Engineer: A phenylalanine sits on a helix among acidic residues. What protein is it part of?

Analyst: A cation efflux protein cytoplasmic domain-containing protein from Kutzneria sp. CA-103260, possibly just one domain of it. Every structure and binding outcome here is computed, with nothing measured.

Engineer: The target sequence is: MLEALQASQGLISSEVRGVSVQIEADRVVLHFALWRLTGEVEEDISDMVFELDALRGGHTAVETVIHVGPTDDSWPGRGGRLIYLAKDPAPGW

The starting antibody Fv, numbered sequentially along each chain, is: VH: EVQLVQSGAEVKKPGESLKISCKGSGYTFTSRFIGWVRQMPGKGLEWMGVISPRLGSTRYSPSFQGQVTISADKSISTAYLQWSSLKASDTAMYYCARYAKEVVDNNLDLYMDVWGKGTTVTVSS VL: QSVLTQPPSASGTPGQRVTISCSGSSSSLGGKYVYWYQQLPGTAPKLFIYRNNNRPSGVPDRFSGSKSGTSASLAISGLRSEDEADYYCAAPGDSSVTIVFGTGTKVTVL

Predicted complex (target, then binder):
């Protein structure tokens, strides 16, 4: 959990709606909910995966699940531990 | 054209230090990871480790942890592989390779898509 | 540390079909994409197959890949003398940023 928060520092772009972590015995799954999939978002996701893997020291596999959509019940990452959740788009967004 | 240009061949003695380089061009250097691969004479490919040039973070294979240092200078689009004290068993070809990154089937896919031509390192008395 | 096992050699005559296996375990290949690299004598490896069965632009369609369970295969149909090279499979290691290479197969054209 703490390692996932550290890995996300300075890496979350405006296209990210939410990030959650699911911790399992043999792996950690990073869940992303996105407004849209862009090249910049792919860079941010890959960097977060890299940072989490580095902080874990290779002891636990790091996997990703990427969802383009809302953070509602349709999001596979809803059941994980939230580490980032975007507020509703501000008026004027 | 995407290219990785590696520094020239090296002939060294045991105990000497060495830093070899891999310069990327034709793409945004910080947008992709750079990995290092060793190939000992007549042997297969061995993944040594990887760096994020944007973050400076590294991950090493257990076999190479503490044996080499991977670094990058993003201001000159260059990654490095470095030894503080060479051994004869370090005699090998060393490749750098760029990672492709793609989101496919809701997953992040990372693999080596572009390779440098290699740097031969010879360590002998 | 994962191991991807390949036969050390394979051979064929021009025009023949040659297949190269890549064997792992449920942990080393199960649920993972496989990649294939060609290394011509004296040159750097080159990506030939990605995500089990896709060819990058410029790789001839006589090269094909497949994966089933914990085993993957590279097939070369219509073998040519320029196909004489070493071939390596690869897969992600214990994370997506790490890579495991297979033991390598030398293909000889007779």
């Amino acid at each position: 959990m703490l390692e996932a928060l550290q890995a996300s520092q300075g890496l979350i772009s405006s296209e990210v709606r939410g990030v959650s972590v699911q911790i399992e015995a043999d792996r950690v799954v990073l869940h992303f909910a996105l407004w849209r999939l862009t090249g910049e978002v792919e860079e941010d996701i890959s960097d977060m995966v890299f940072e989490l893997d580095a902080l874990r020291g290779g002891h636990t596999a790091v996997e990703t699940v990427i969802h383009v959509g809302p953070t509602d019940d349709s999001w596979p990452g809803r059941g994980g531990r939230l580490i980032y959740l975007a507020k509703d788009p501000a008026p004027g967004w | 054209e995407v290219q990785l240009v590696q520094s020239g061949a090296e002939v060294k003695k045991p105990g000497e230090s060495l830093k070899i380089s891999c310069k990327g061009s034709g793409y945004t250097f910080t947008s992709r990871f750079i990995g290092w691969v060793r190939q000992m004479p007549g042997k297969g490919l061995e993944w040594m480790g990887v760096i994020s040039p944007r973050l400076g973070s590294t991950r090493y294979s257990p076999s190479f942890q503490g044996q080499v240092t991977i670094s990058a200078d993003k201001s000159i689009s260059t990654a490095y592989l470095q030894w503080s004290s060479l051994k004869a068993s370090d005699t090998a070809m060393y490749y750098c390779a760029r990672y492709a990154k793609e989101v496919v089937d809701n997953n992040l896919d990372l693999y080596m898509d572009v390779w440098g031509k290699g740097t031969t390192v010879t360590v002998s008395s | 540390q994962s191991v991807l096992t390949q036969p050390p050699s394979a051979s064929g005559t021009p025009g023949q079909r040659v297949t190269i296996s890549c064997s792992g375990s449920s942990s080393s290949l199960g649920g993972k994409y496989v990649y294939w690299y060609q290394q011509l004598p004296g040159t750097a490896p080159k990506l030939f197959i990605y995500r089990n069965n896709n060819r990058p632009s410029g790789v001839p369609d006589r090269f094909s890949g497949s994966k089933s369970g914990t085993s993957a295969s590279l097939a070369i149909s219509g073998l040519r003398s320029e196909d004489e090279a070493d071939y390596y499979c690869a897969a992600p290691g214990d994370s997506s940023v790490t890579i495991v290479f297979g033991t390598g197969t030398k293909v000889t054209v007779l």

Heavy-chain L55 rests against target D47 and E51. Is L55A a gain or a loss?

Analyst: Seemingly neither, by prediction. Alanine only grazes target E51, so leucine's bulk appears dispensable here. The starting design remains the incumbent.

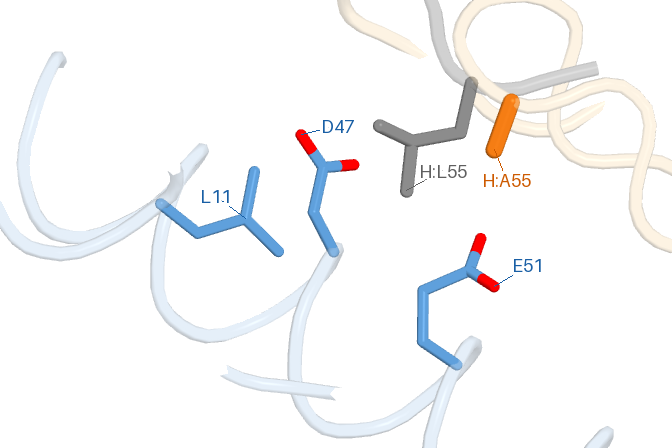
Heavy-chain L55A beside target L11, D47 and E51, with the old side chain gray, the new one orange and target residues blue. These views use one predicted model apiece and draw its polar contacts as dashes; some don't hold up in repeat predictions, and the text doesn't count them.

Engineer: Heavy-chain N106 lies against target I66, and their backbones hydrogen-bond. What is the net effect of N106P?

Analyst: A predicted loss, with no reliable placement on the target. Proline lacks an amide hydrogen and constrains the backbone, which may disrupt that strand pairing.

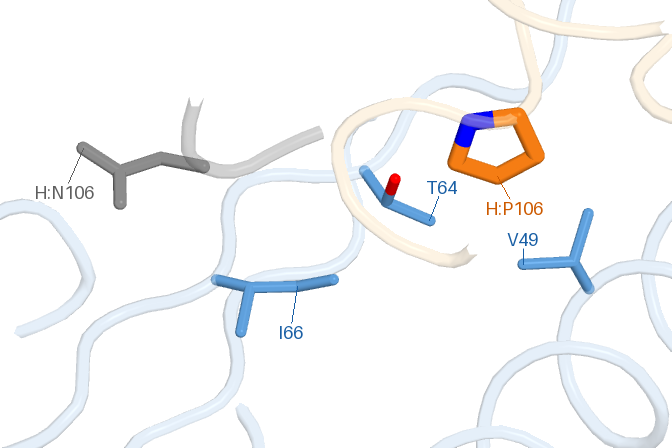
Heavy-chain N106P, overlaid on the earlier pose, with target V49, T64 and I66.

Engineer: Heavy-chain T28, in CDR-H1, has no stable target contact. Does T28R help or hurt?

Analyst: It is predicted to help and becomes the incumbent. Arginine takes over a salt bridge to target E43 from heavy-chain R54, while heavy-chain F33 and S52 gain contacts with target D47. A second cation probably covers this acidic stretch better.

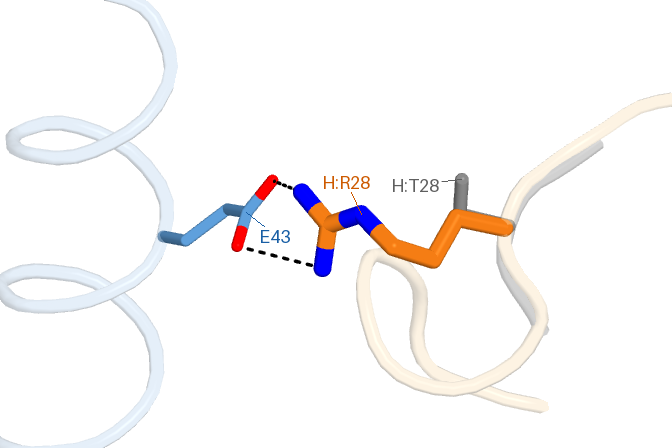
Heavy-chain T28R with target E43.

Engineer: Heavy-chain R54 still forms salt bridges with target D44 and D47. Would R54Y hold more firmly?

Analyst: No, less firmly in the model. Tyrosine merely brushes target L11 and D47, and presumably cannot replace the charge pairing.

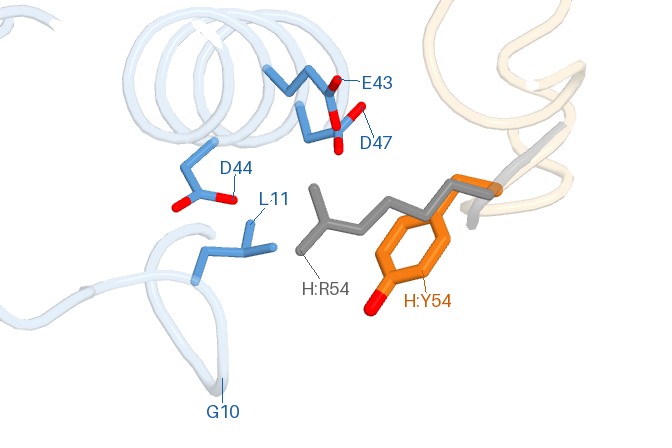
Heavy-chain R54Y with target L11, E43, D44 and D47.

Engineer: Heavy-chain S57 touches target F50 and hydrogen-bonds to E51. Is S57K a gain or a loss?

Analyst: A predicted wash, so it is not kept. Lysine stays against target F50 and forms a salt bridge with E51, and heavy-chain R54 regains target E43. Heavy-chain F33 and L108 lose packing, however, perhaps cancelling the benefit.

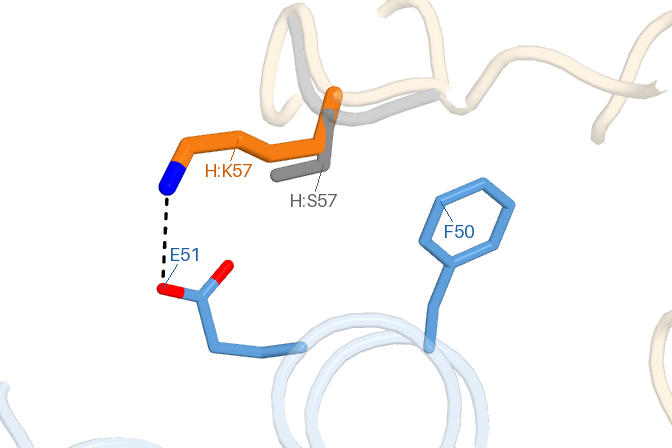
Heavy-chain S57K with target F50 and E51.

Engineer: In the incumbent, heavy-chain L55 contacts target L11, D47 and E51. What is the net effect of L55N?

Analyst: A net loss in predicted binding. Asparagine hydrogen-bonds to target E51 but gives up the packing, and heavy-chain F33 loses target D47. Since alanine is tolerated in the starting design, polarity may matter more than size.

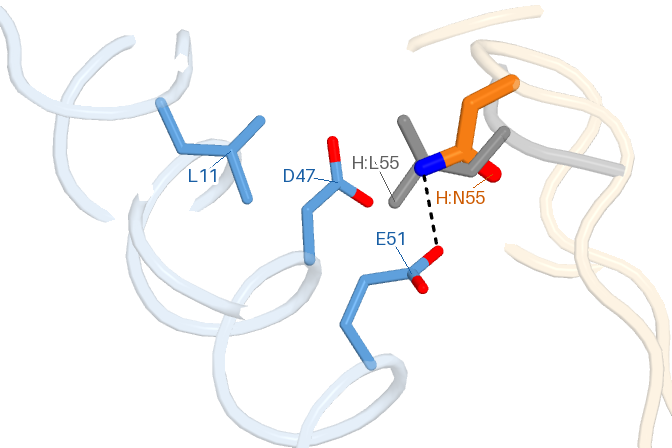
Heavy-chain L55N with target L11, D47 and E51.

Engineer: Heavy-chain R59 lies on target F50 and forms a salt bridge with D53. Does R59I help or hurt?

Analyst: It helps in the prediction and is carried forward. Isoleucine packs against target F50, D53 and A54. Heavy-chain framework residues Y60 and P62 now reach target H59, and heavy-chain L108 packs against target T64. A compact nonpolar group probably allows a closer fit, outweighing the salt bridge.

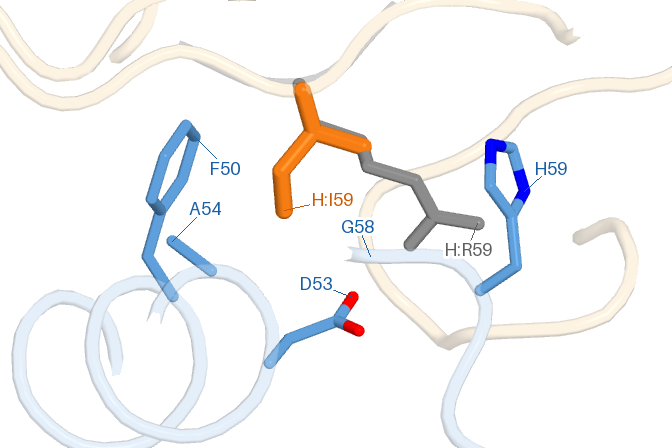
Heavy-chain R59I with target F50, D53, A54 and H59.

Engineer: Take heavy-chain S57M+V103N with light-chain S95K. Heavy-chain S57 contacts target F50 and E51, and heavy-chain V103 nestles against target L37, E42 and I66. Light-chain S95 hydrogen-bonds to target D53 and touches H59. Would this mutant hold more firmly?

Analyst: No, its modelled hold is weaker. Methionine packs against target F50 and E51, and lysine bonds to the backbone of target D53 and R56. Asparagine scarcely reaches valine's partners, and the framework contacts with target H59 vanish. Lost nonpolar packing is a plausible cause, but no mutation is isolated.

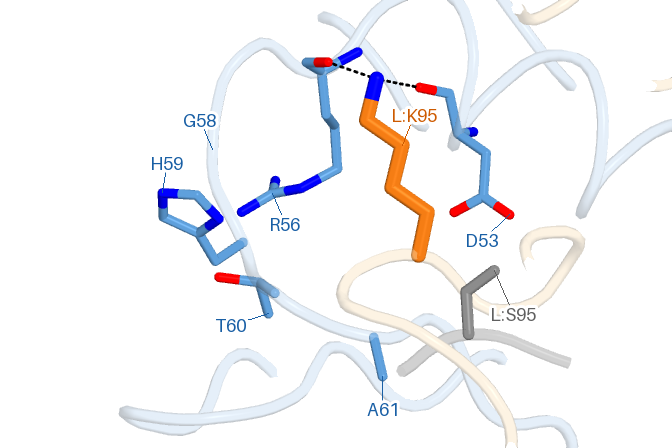
Light-chain S95K with target D53, R56, H59 and T60.

Engineer: Heavy-chain S52 hydrogen-bonds to target D47 and touches F50, heavy-chain S57 contacts target F50 and E51, and heavy-chain K101 meets target E43 and S46. Is S52A+S57M+K101G a gain or a loss?

Analyst: Seemingly a gain, by prediction, and all three enter the incumbent. Alanine keeps target F50, methionine spreads across F50, E51, A54 and L55, and glycine makes little contact. Heavy-chain L55 also gains target F50, and heavy-chain N107 hydrogen-bonds to target T64. Fuller nonpolar cover of the helix may explain it, though the credit belongs to the set.

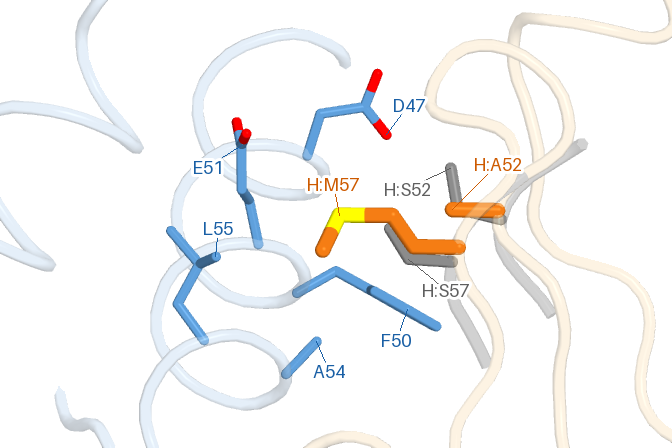
Heavy-chain S57M and S52A with target D47, F50, E51, A54 and L55.

Engineer: Heavy-chain E102 only skims target E42. What is the net effect of E102I?

Analyst: No net effect is predicted, so the incumbent stands. Isoleucine is just as peripheral, and some hydrogen bonds to target H59 and T64 drop out without evident cost.

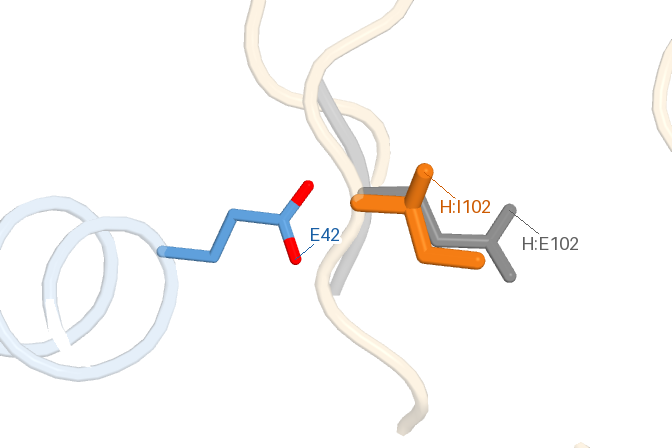
Heavy-chain E102I with target E42.

Engineer: Light-chain G30, in CDR-L1, makes no lasting target contact. Does G30A help or hurt?

Analyst: Neither, in the model. The added methyl group reaches no target residue either.

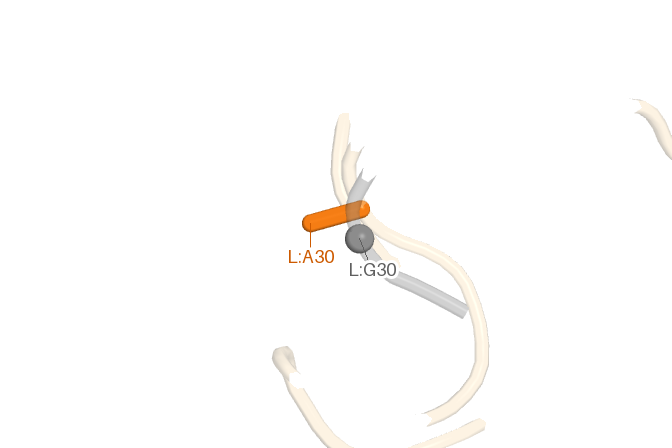
Light-chain G30A, with no target residue near enough to draw.

Engineer: Heavy-chain R54 pairs with target D44 and D47. Would R54I hold more firmly?

Analyst: No, far less firmly by prediction, and no trustworthy pose emerges. As with tyrosine, the likely problem is leaving two carboxylates without a cation.

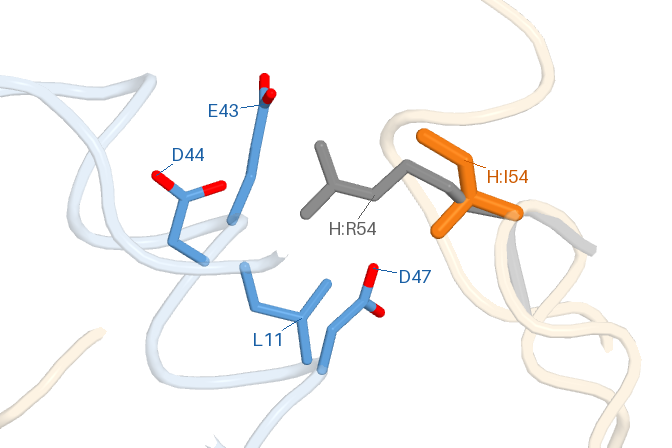
Heavy-chain R54I, overlaid on the earlier pose, with target L11, E43, D44 and D47.

Engineer: Heavy-chain A100, in CDR-H3, has no consistent target contact. Is A100L a gain or a loss?

Analyst: A computed wash, and it is not kept. The larger side chain still finds no partner on the target.

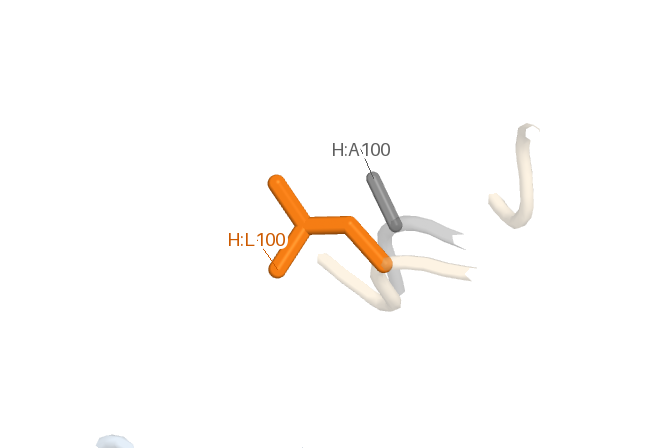
Heavy-chain A100L, with no target residue near enough to draw.

Engineer: Heavy-chain R54, N106 and N107 bond to target D44 and D47, the I66 backbone, and T64, respectively. What is the net effect of R54H+N106Q+N107D?

Analyst: A large predicted loss. Histidine touches target D44, D47, M48 and E51 without salt bridges, both CDR-H3 residues disengage, and hydrogen bonds to target H59 disappear. This fits the other replacements of heavy-chain R54, but the loop mutations may contribute too.

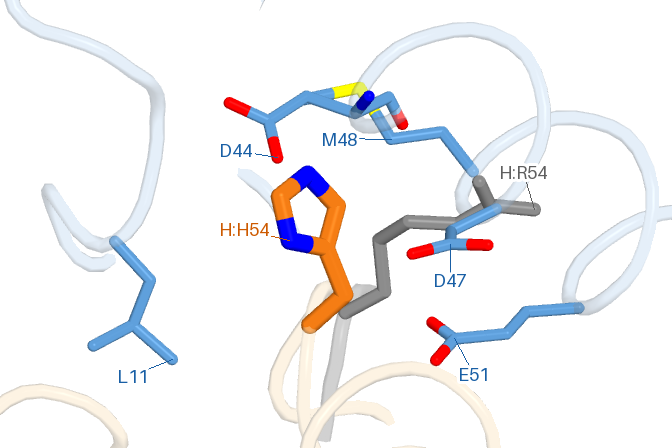
Heavy-chain R54H, with the old binder overlaid on the new pose, beside target D44, D47, M48 and E51.

Engineer: Heavy-chain T58 and E102 just brush target F50 and E42, respectively, and heavy-chain M112 has no firm contact. Does T58A+E102I+M112I help or hurt?

Analyst: Neither, as computed, so the incumbent stays. The replacements remain equally marginal to the interface, which probably explains it.

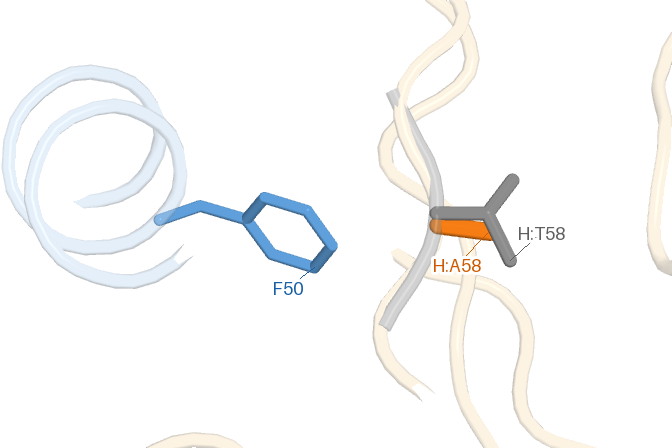
Heavy-chain T58A with target F50.

Engineer: Heavy-chain I59 sits against target F50, D53 and A54. Would I59H hold more firmly?

Analyst: No, less firmly in the prediction. Histidine hydrogen-bonds to target D53, but the packing goes, as do the framework contacts with target H59 and heavy-chain M57's contact with target L55. As with arginine, a polar link seems worth less than a snug fit.

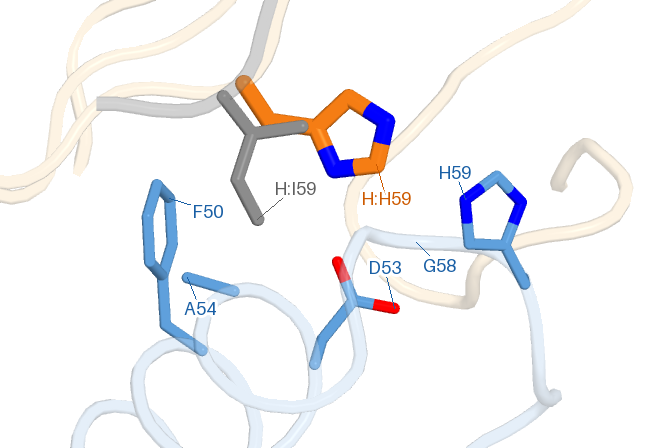
Heavy-chain I59H with target F50, D53, A54 and H59.

Engineer: Heavy-chain A52 lies against target F50. Is A52F a gain or a loss?

Analyst: A large predicted loss, with no dependable pose. Serine and alanine both fit here, so a ring probably lacks room against the helix.

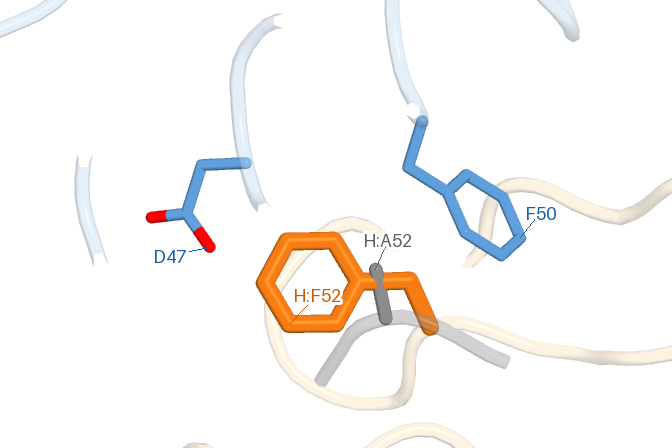
Heavy-chain A52F with target D47 and F50.

Engineer: Which design is best overall?

Analyst: The one carrying heavy-chain T28R+S52A+S57M+R59I+K101G, predicted to bind far better than the start, with a confidently modelled interface.

Its sequence is: VH: EVQLVQSGAEVKKPGESLKISCKGSGYRFTSRFIGWVRQMPGKGLEWMGVIAPRLGMTIYSPSFQGQVTISADKSISTAYLQWSSLKASDTAMYYCARYAGEVVDNNLDLYMDVWGKGTTVTVSS VL: QSVLTQPPSASGTPGQRVTISCSGSSSSLGGKYVYWYQQLPGTAPKLFIYRNNNRPSGVPDRFSGSKSGTSASLAISGLRSEDEADYYCAAPGDSSVTIVFGTGTKVTVL

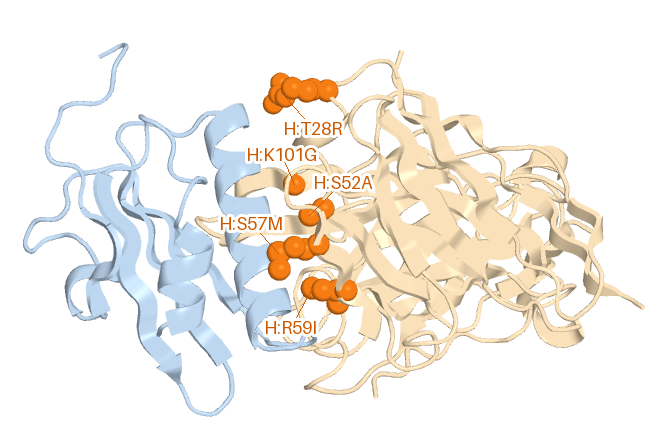
The final complex, with the target pale blue, the binder pale orange and side chains that differ from the start as orange spheres.

Engineer: What does this target want from a binder?

Analyst: The predictions favor nonpolar cover around target F50 and A54, supplied by heavy-chain F33, V50, A52, L55, M57 and I59 and light-chain V97. Heavy-chain position 52 does best small, and 59 aliphatic. The acidic end of the helix favors arginines: heavy-chain R28 for target E43, and heavy-chain R54 for target D44 and D47.

In CDR-H3, the best models keep heavy-chain V103 and L108 on nonpolar patches and heavy-chain N106 and L108 bonded to the target strand at I66 and T64. Light-chain D94 and S95 add hydrogen bonds to target H59 and D53.

The predictions disfavor replacing heavy-chain R54 and, on that same chain, a bulky ring at 52, asparagine at 55, histidine at 59 or proline at 106. Nonpolar substitutions that reach nothing on the target bring no expected benefit.